Reading a nanobody's grip on chorismate mutase, one mutation at a time

The surface that this binder covered was built mostly from helices. One stretch ran through P48, V51, Q52, R55 and D56 of the target, and another through K73, L76, L77, D81, I84, A85 and L88, with a short loop, P44 to V46, at the edge. Much of it was greasy, with charged residues set among the hydrophobic ones. The target was chorismate mutase from Hyphomicrobiales, an enzyme that turns chorismate into prephenate on the route to phenylalanine and tyrosine. The binder was a nanobody, which reaches its target mainly through three loops, CDR1, CDR2 and CDR3. Structures and binding outcomes alike were computed from models, and none has been tested in the laboratory.

Target sequence: MIVNEVLALQQAIDQIDDQLIELLRRRFEHSRRIGVIKKSAAQPPVDPSRVQSQRDRFLRHCAESGLDPEMSKQLLLAITDRVIAERLAAAD

Starting binder sequence: QVQLQESGGGLVQAGGSLRLSCAASGSISDMLLATWYRQAPGKQREWVATMYGIGLTQYASSVEGRFTLSRDNAKNTVYLQMNSLKPEDTAVYYCNLGTADGDYWGQGTQVTVSS

Predicted structure:
Amino acid sequence: MIVNEVLALQQAIDQIDDQLIELLRRRFEHSRRIGVIKKSAAQPPVDPSRVQSQRDRFLRHCAESGLDPEMSKQLLLAITDRVIAERLAAAD
Amino acid sequence: QVQLQESGGGLVQAGGSLRLSCAASGSISDMLLATWYRQAPGKQREWVATMYGIGLTQYASSVEGRFTLSRDNAKNTVYLQMNSLKPEDTAVYYCNLGTADGDYWGQGTQVTVSS
């Protein structure tokens, strides 16, 4: 009974992880499309004020959801740093 | 609570150079970005240049090729090297540091470029 409940929760986590990976893939697809649009419009690839506003929104939502603050900061930095790297590389 | 102090401004003739410093009271190794803005009297604040935490940089077209960002994590400082200065570069220059904890501003340093 306890073993069956743990196995069921492990399977639920696996499904959540699959969804999380797909959401990240879609997020980066949208980010890359924005980069193409900005390049065709001769605009800077990254907007620093947008980066700052996204940080505020992201961390506020994490806090409201009860997530650990340090984990939330690490998650934000991983995503944001990769977006910045991709957009600046593509503008070459 | 990070405090920023800009320095290195002054009066310089056109064609000259200045190096601005933005010194933080705490570590900048985890910064999201550091941005220089400038504001001339009667004008809106203008984005100048940004260094992202991963070391990549981005410049406004009006300063690209003349201005260069660098950082020294040991001194918790970001630098803006300004070469080939023009009278239109005259402004108060402000440093903005963005971290996971928030945004911090210095009080600004005056740059005046005479013709």

Both chains were numbered sequentially, without the gaps of antibody schemes. In the starting model, L33 in CDR1 sat against P48, V51 and Q52 of the target. Y52 in CDR2 covered V46, I84 and L88, and D103 in CDR3 paired with R55. This design was the first current lead, and each variant was built on whichever lead stood at the time.

A change was made to the binder: L to W at position 33 in CDR1, with Y to I at position 52 in CDR2. The predicted outcome for binding was a large decline, and the current lead stayed. L33 had rested on P48, V51 and Q52, and Y52 on V46, I84 and L88. The model gave no trustworthy placement for either new side chain, so their contacts can't be read. Isoleucine lacks tyrosine's aromatic ring, which may have mattered, but the two mutations were not separated.

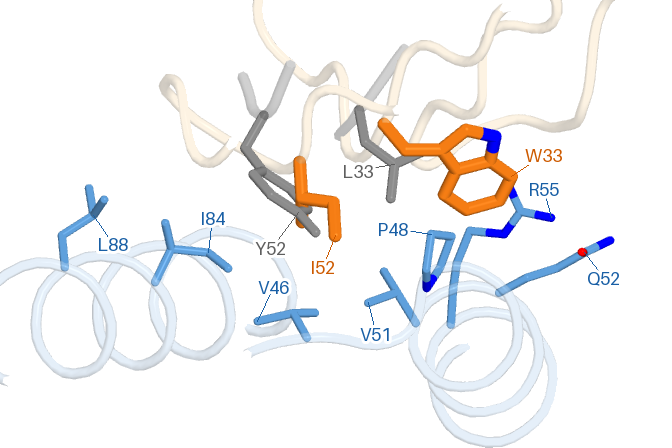
L to W at position 33 and Y to I at position 52, with the old side chains in gray, the new ones in orange, and target residues V46, P48, V51, Q52, R55, I84 and L88 in blue. Here and below, any dashes link polar atoms that lie close in one sampled model; the description keeps to bonds found in a majority of the models.

The next variant was Y to F at position 52, scored against the target: a predicted gain in affinity. F52 became part of the current lead. The ring kept the same neighbors, V46, I84 and L88. What disappeared was tyrosine's hydroxyl, for which the model had shown no hydrogen bond, and shedding an unpartnered polar group in a greasy spot probably helped.

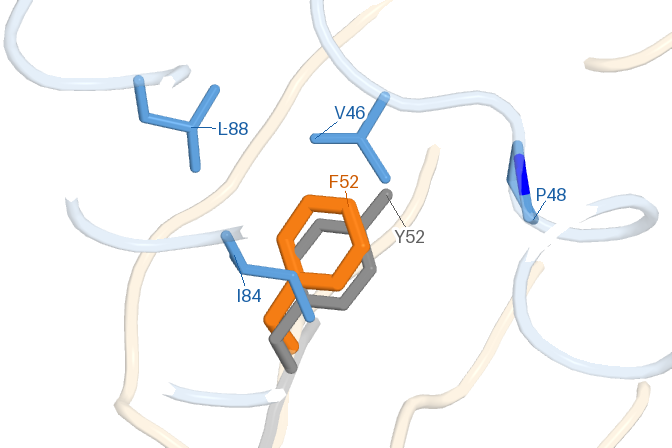
Y to F at position 52, shown with target residues V46, P48, I84 and L88.

G to R at position 53 in CDR2, together with A to L at position 100 in CDR3, probably improved binding, according to the prediction. Both were carried forward. G53 had made no steady contact, whereas R53 lay against L77 and D81 and formed a salt bridge with D81. A100 had touched K73, and L100 reached L77 as well. A small contact between the binder's T50 and P48 was lost. New charge pairing and greasy contact plausibly both contributed, though the variant cannot divide the credit.

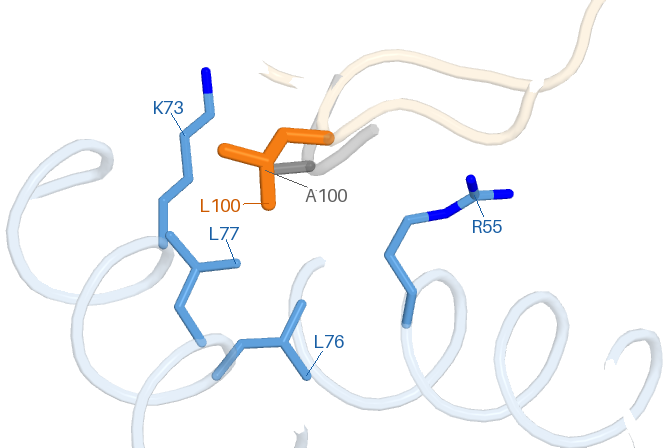
A to L at position 100, shown with target residues R55, K73, L76 and L77.

With T to W at position 35, at the end of CDR1, binding was predicted to come out weaker than for the current lead, which was kept. T35 had only grazed P48. W35 pressed against P48 and hydrogen-bonded to Q52, while the binder's W47 picked up P48 too. On contacts alone this looked like a gain, so the contacts do not explain the result. One possibility is that so large a side chain was costly to fit there.

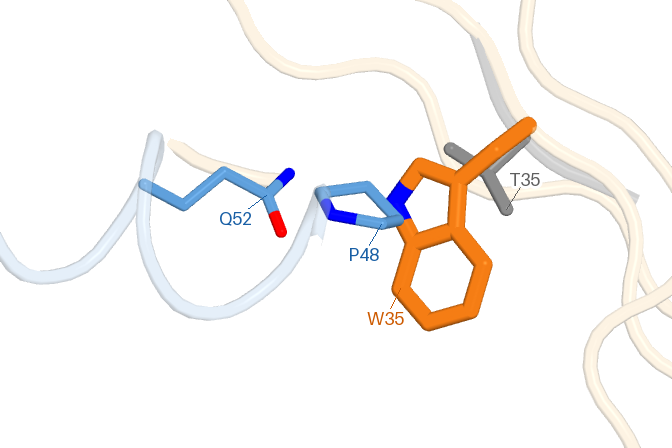
T to W at position 35, shown with target residues P48 and Q52.

The next variant combined L to F at position 33 with L to Q at position 100. Its interface was predicted to be likely much worse than that of the current lead, which remained in place. F33 held the same three neighbors as L33: P48, V51 and Q52. Q100 kept K73 and L77, and its side chain added a hydrogen bond to the backbone of K73. T50 regained P48. Nothing in these contacts accounts for so large a drop, and the two mutations were not tested apart.

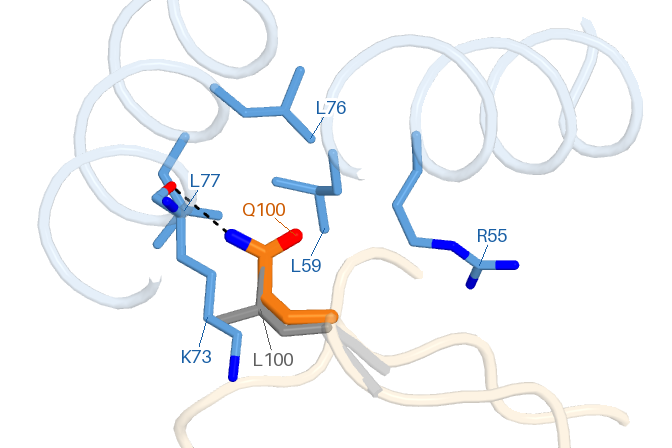
L to Q at position 100, shown with target residues R55, L59, K73, L76 and L77.

The complex between the target and the variant with F to W at position 52, R to K at position 53 and L to T at position 56, all in CDR2, was predicted to bind less tightly than the current lead. The lead was unchanged. W52 met V46, P48, V51 and I84 but let go of L88. K53 kept the salt bridge with D81 but no longer lay along it, and T56 lost A85 while holding L88. L33 also lost V51. The thinner greasy cover around A85 and L88 may have contributed, but three mutations moved together.

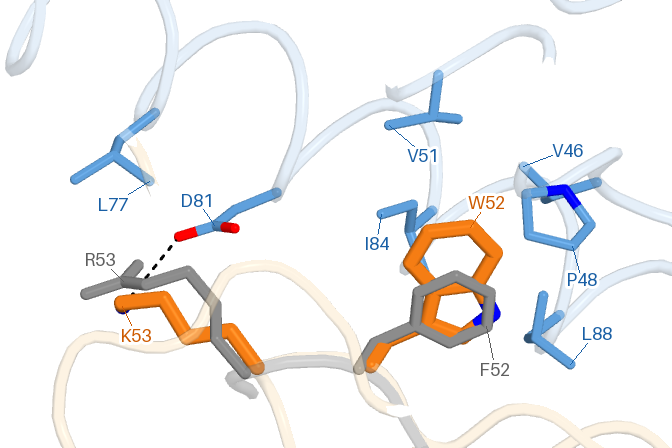
F to W at position 52 and R to K at position 53, shown with target residues V46, P48, V51, L77, D81, I84 and L88.

A change was made to the binder: L to F at position 33, I to Y at position 54 in CDR2, and G to V at position 98 in CDR3. The predicted outcome for binding was a large decline, so none was kept. F33 again matched L33's contacts. Y54 kept D81 but lost I84 and A85, and V98 settled on Q52, which G98 had merely brushed. Elsewhere, F52 gave up L88 for P48, L56 swapped A85 for V46, and N96 lost its hydrogen bond to Q52. That lost hydrogen bond and the disturbed CDR2 contacts are the likeliest clues, without showing which mutation was responsible.

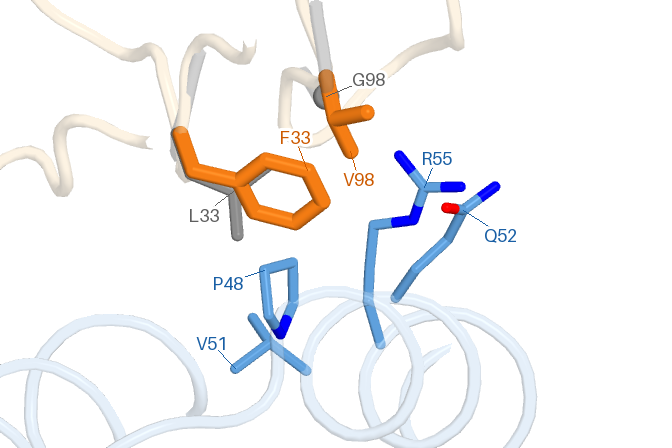
L to F at position 33 and G to V at position 98, shown with target residues P48, V51, Q52 and R55.

The variant with F to D at position 52 and D to N at position 103 in CDR3, scored against the target, gave a large predicted loss in affinity. The current lead stood. F52 had covered V46, I84 and L88, while D103 had hydrogen-bonded to Q52 and paired with R55, close to the like-charged D56. Neither replacement had a reliable modeled position. A negative charge among V46, I84 and L88 would be expected to fit poorly, though the second mutation may have added to the harm.

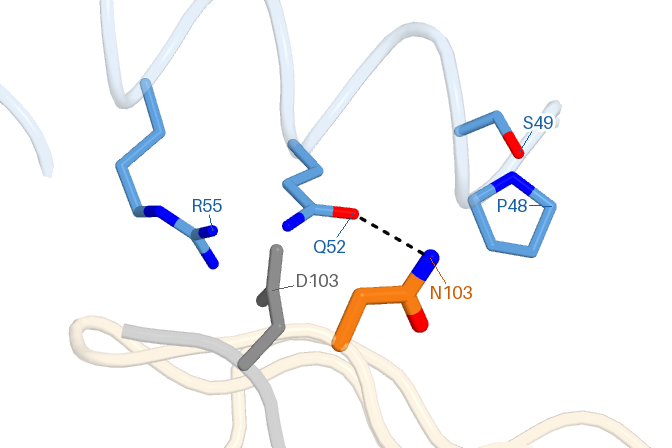
D to N at position 103, shown with target residues P48, S49, Q52 and R55.

L to Q at position 56 with T to N at position 99 in CDR3 probably made no difference to binding, by the prediction, and the current lead was retained. Q56 kept L88 but lost A85. N99 still hydrogen-bonded to R55, as expected, since that bond comes from the binder's backbone rather than its side chain. Around them, Q58 gained P44, P45 and L88, while R53 lost its packing against D81 and I54 lost I84. These gains and losses may have roughly balanced.

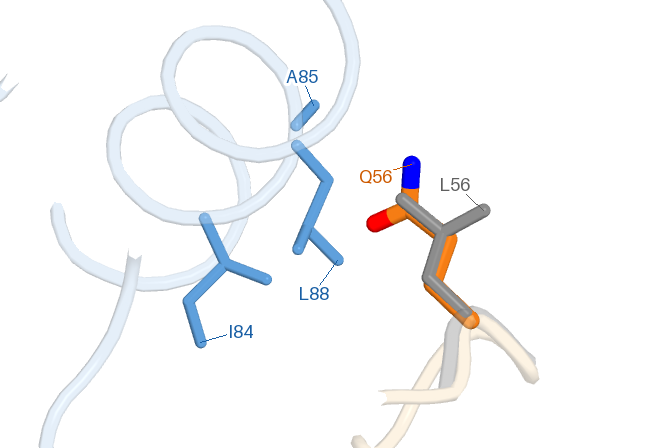
L to Q at position 56, shown with target residues I84, A85 and L88.

With F to A at position 52, T to S at position 57 in CDR2 and L to A at position 100, predicted binding came out far weaker than for the current lead, which carried on. A52 only grazed I84 and L88, A100 kept K73 but lost L77, and S57 brushed L88 just as T57 had. L32 picked up L77 and Q58 picked up L88, while L33 traded Q52 for V46 and L56 lost A85. Alanine is much smaller than phenylalanine or leucine, so lost greasy contact is a fair inference, shared between positions 52 and 100.

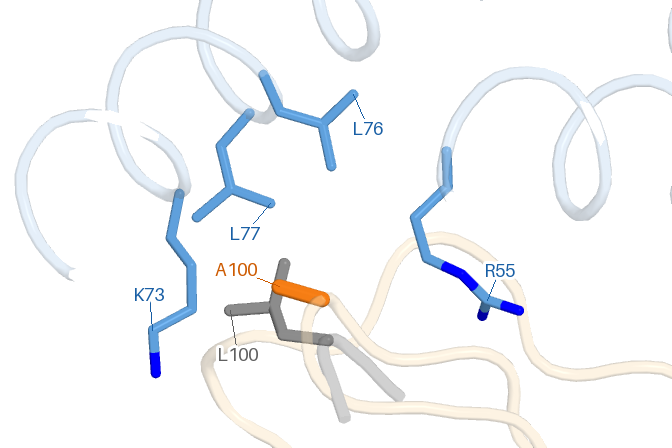
L to A at position 100, shown with target residues R55, K73, L76 and L77.

The next variant paired L to V at position 32 in CDR1 with D to Q at position 103. Its interface was predicted to be likely worse than that of the current lead, and neither mutation was adopted. L32 had rested on R55, whereas the smaller V32 only skimmed V51, R55 and L77. Q103 kept its contacts with Q52 but, being uncharged, lost the salt bridge with R55. Either change might have weakened the hold on R55, and the variant does not say which counted.

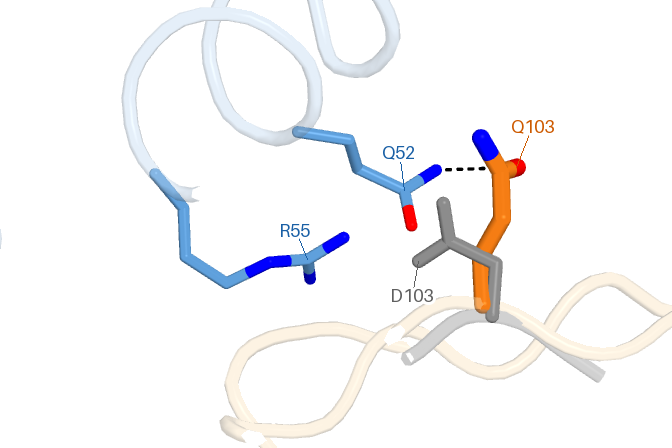
D to Q at position 103, shown with target residues Q52 and R55.

The complex between the target and the variant with D to E at position 103 was predicted to bind about as tightly as the current lead, which was kept. E103 still hydrogen-bonded to Q52 and lay against it. The salt bridge with R55 was gone, and so was the uncomfortable closeness to D56. Losing an attraction and a repulsion together may have evened out.

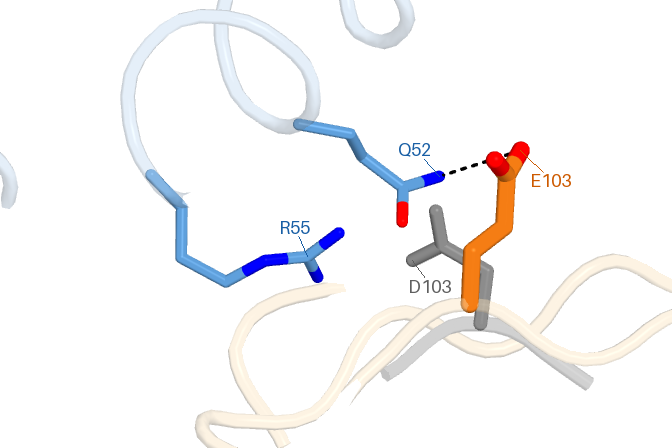
D to E at position 103, shown with target residues Q52 and R55.

A change was made to the binder: D to W at position 101 in CDR3. The predicted outcome for binding was essentially no change, and the lead stayed as it was. D101 had formed a salt bridge with K73, and W101 lay against L59 instead. One charged contact had been exchanged for one greasy contact, which may be why little shifted.

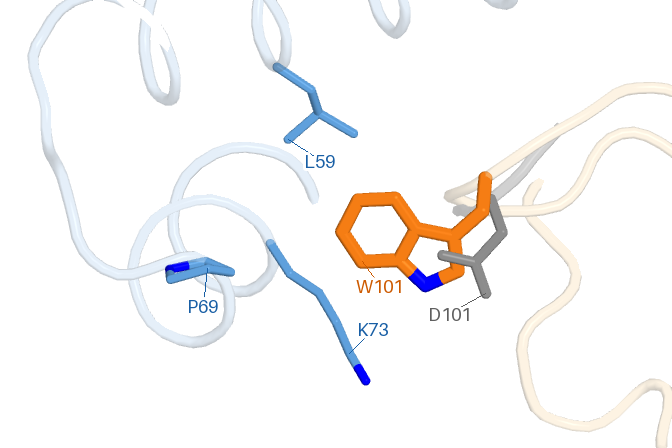
D to W at position 101, shown with target residues L59, P69 and K73.

The next variant joined I to L at position 28 in CDR1, I to A at position 54 and G to D at position 55 in CDR2, scored against the target: a predicted gain in affinity. All three entered the current lead. L28 and D55 made no steady contact, nor had the residues they replaced. A54 gave up I54's contacts with D81, I84 and A85. Meanwhile T50 regained P48, and Q58 reached P44 and P45. Those neighboring gains may have helped, but the contacts do not clearly explain the improvement, nor which mutation brought it.

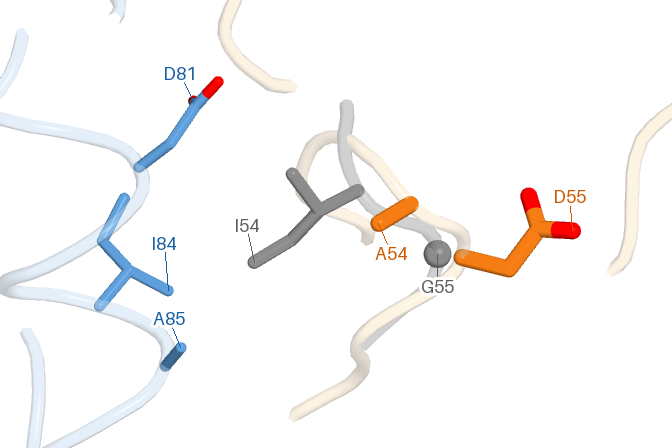
I to A at position 54 and G to D at position 55, shown with target residues D81, I84 and A85.

T to A at position 99 with L to N at position 100 probably impaired binding, according to the prediction, and the current lead was left alone. A99 kept the backbone hydrogen bond to R55. N100 held K73 but lost L77, while D101 lost its salt bridge with K73 and T50 lost P48. L32 gained L77. A polar asparagine was probably a poorer match for L77 than leucine, though position 99 changed as well.

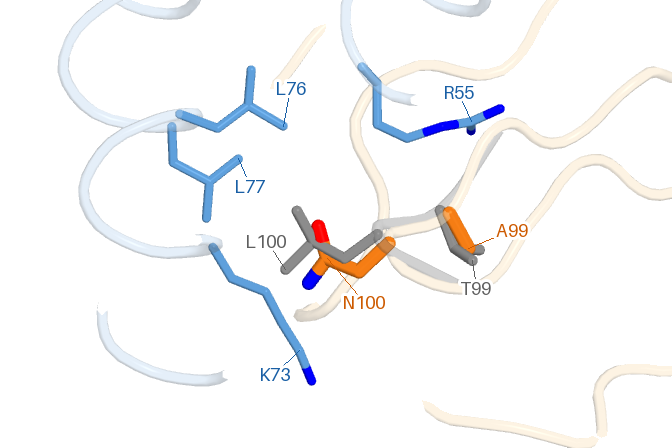
L to N at position 100 and T to A at position 99, shown with target residues R55, K73, L76 and L77.

With F to I at position 52 and Q to G at position 58 in CDR2, predicted binding came out far weaker than for the current lead, which was not replaced. F52 had covered V46, I84 and L88. Q58 had touched P44, P45, V46 and L88, and its side chain had hydrogen-bonded to the backbone of V46. Neither new residue was placed dependably. Glycine has no side chain with which to make that bond, a likely cost, but the share due to I52 is unknown.

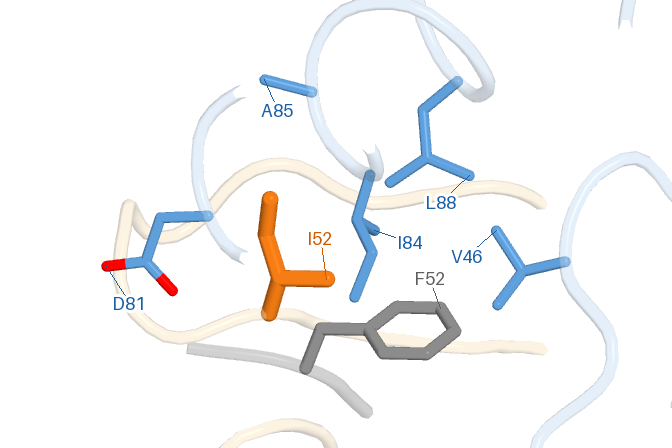
F to I at position 52, shown with target residues V46, D81, I84, A85 and L88.

The next variant brought together F to L at position 52, R to Q at position 53 and D to E at position 103. Its interface was predicted to be likely far worse than that of the current lead, which held its place. The model offered no dependable position for any of the three. Q53 has no charge with which to repeat R53's salt bridge to D81, which may be part of the reason. The mutations cannot be ranked from this variant.

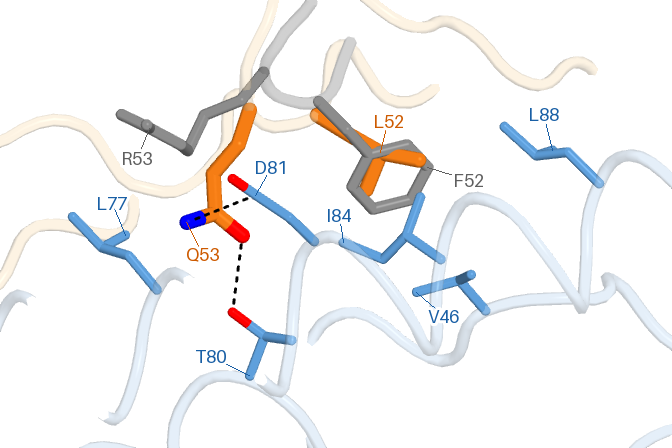
F to L at position 52 and R to Q at position 53, shown with target residues V46, L77, T80, D81, I84 and L88.

The complex between the target and the variant with L to F at position 33, F to Y at position 52 and L to A at position 100 was predicted to bind far less tightly than the current lead, so the lead remained. F33 kept P48, V51 and Q52. Y52 lost L88, and A100 lost L77. N96 lost its hydrogen bond to Q52 and Q58 lost P44, while L32 gained L77 and L56 gained I84. Reduced greasy contact at L77 and L88 is a reasonable partial explanation.

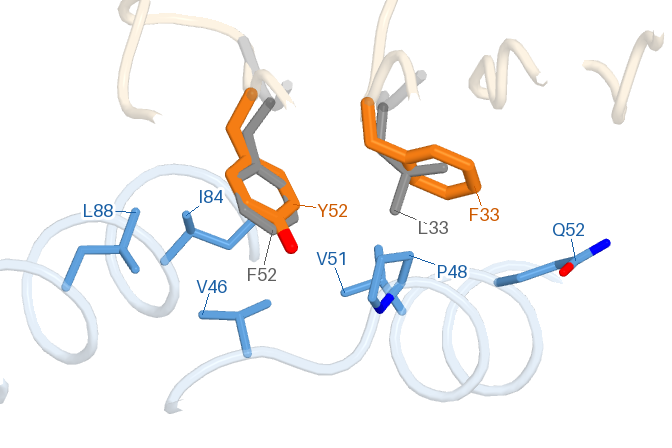
F to Y at position 52 and L to F at position 33, shown with target residues V46, P48, V51, Q52, I84 and L88.

A change was made to the binder: F to L at position 52, alone. The predicted outcome for binding was a large decline, and the current lead was kept. L52 still touched V46 and I84 but lost L88. Nearby, L56 lost A85, and Q58 lost P44 and P45. Leucine is greasy too, so grease alone seems not to have been enough, and the larger aromatic ring probably mattered.

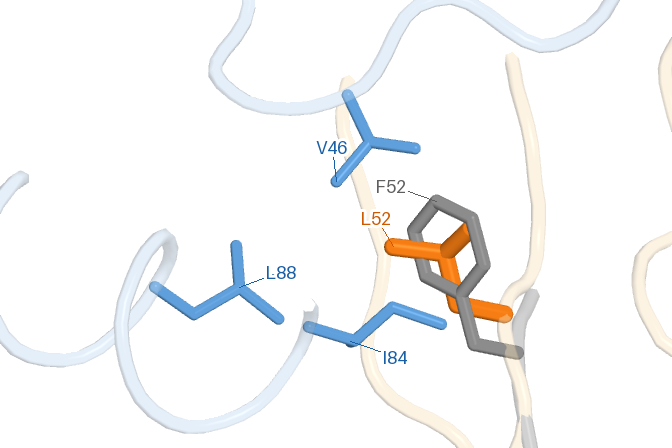
F to L at position 52, shown with target residues V46, I84 and L88.

The best design overall was therefore the lead carrying L28, F52, R53, A54, D55 and L100, predicted to bind far more strongly than the starting binder.

Final binder sequence: QVQLQESGGGLVQAGGSLRLSCAASGSLSDMLLATWYRQAPGKQREWVATMFRADLTQYASSVEGRFTLSRDNAKNTVYLQMNSLKPEDTAVYYCNLGTLDGDYWGQGTQVTVSS

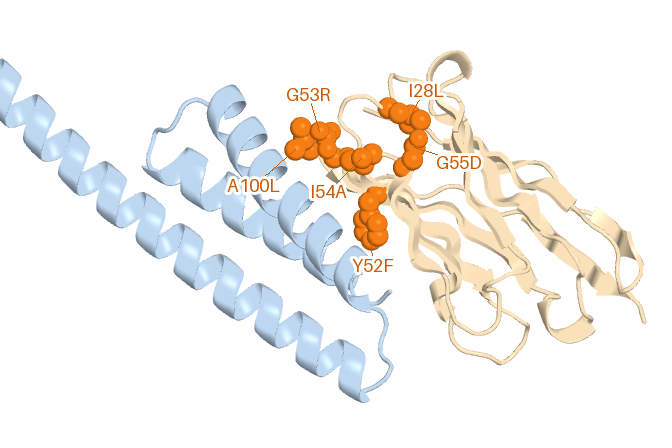
The whole final complex, with the target in pale blue, the binder in pale orange, and the side chains that differ from the start as orange spheres.

So what does this target want from a binder? The predictions favor, above all, a phenylalanine at position 52, over V46, I84 and L88. Removing tyrosine's hydroxyl helped on its own, and shrinking the ring to leucine hurt badly on its own. The other replacements there also did poorly, but in company.

At position 100, they favor a greasy side chain long enough to reach L77 as well as K73. At position 53, they favor a positive charge facing D81, with arginine ahead of lysine only tentatively. Neither preference was isolated. Leucine at position 33 is worth keeping over P48, V51 and Q52, since every variant that changed it fell far behind, though always with other mutations. Q58, which held the backbone of V46, also looks worth keeping, with the same caution.

Near R55, the backbone hydrogen bonds from positions 99 and 102 are worth preserving. Position 103 accepted glutamate without a predicted loss, so the salt bridge there seems less essential than it looks. Position 101 tolerated tryptophan, and position 56 accepted glutamine alongside a change at 99.

The predictions advise against a small or charged residue at position 52, and against tryptophan at position 35. They also warn against counting contacts as if each were a gain: W35 added some and was predicted to weaken binding, while A54 gave some up within a variant predicted to strengthen it.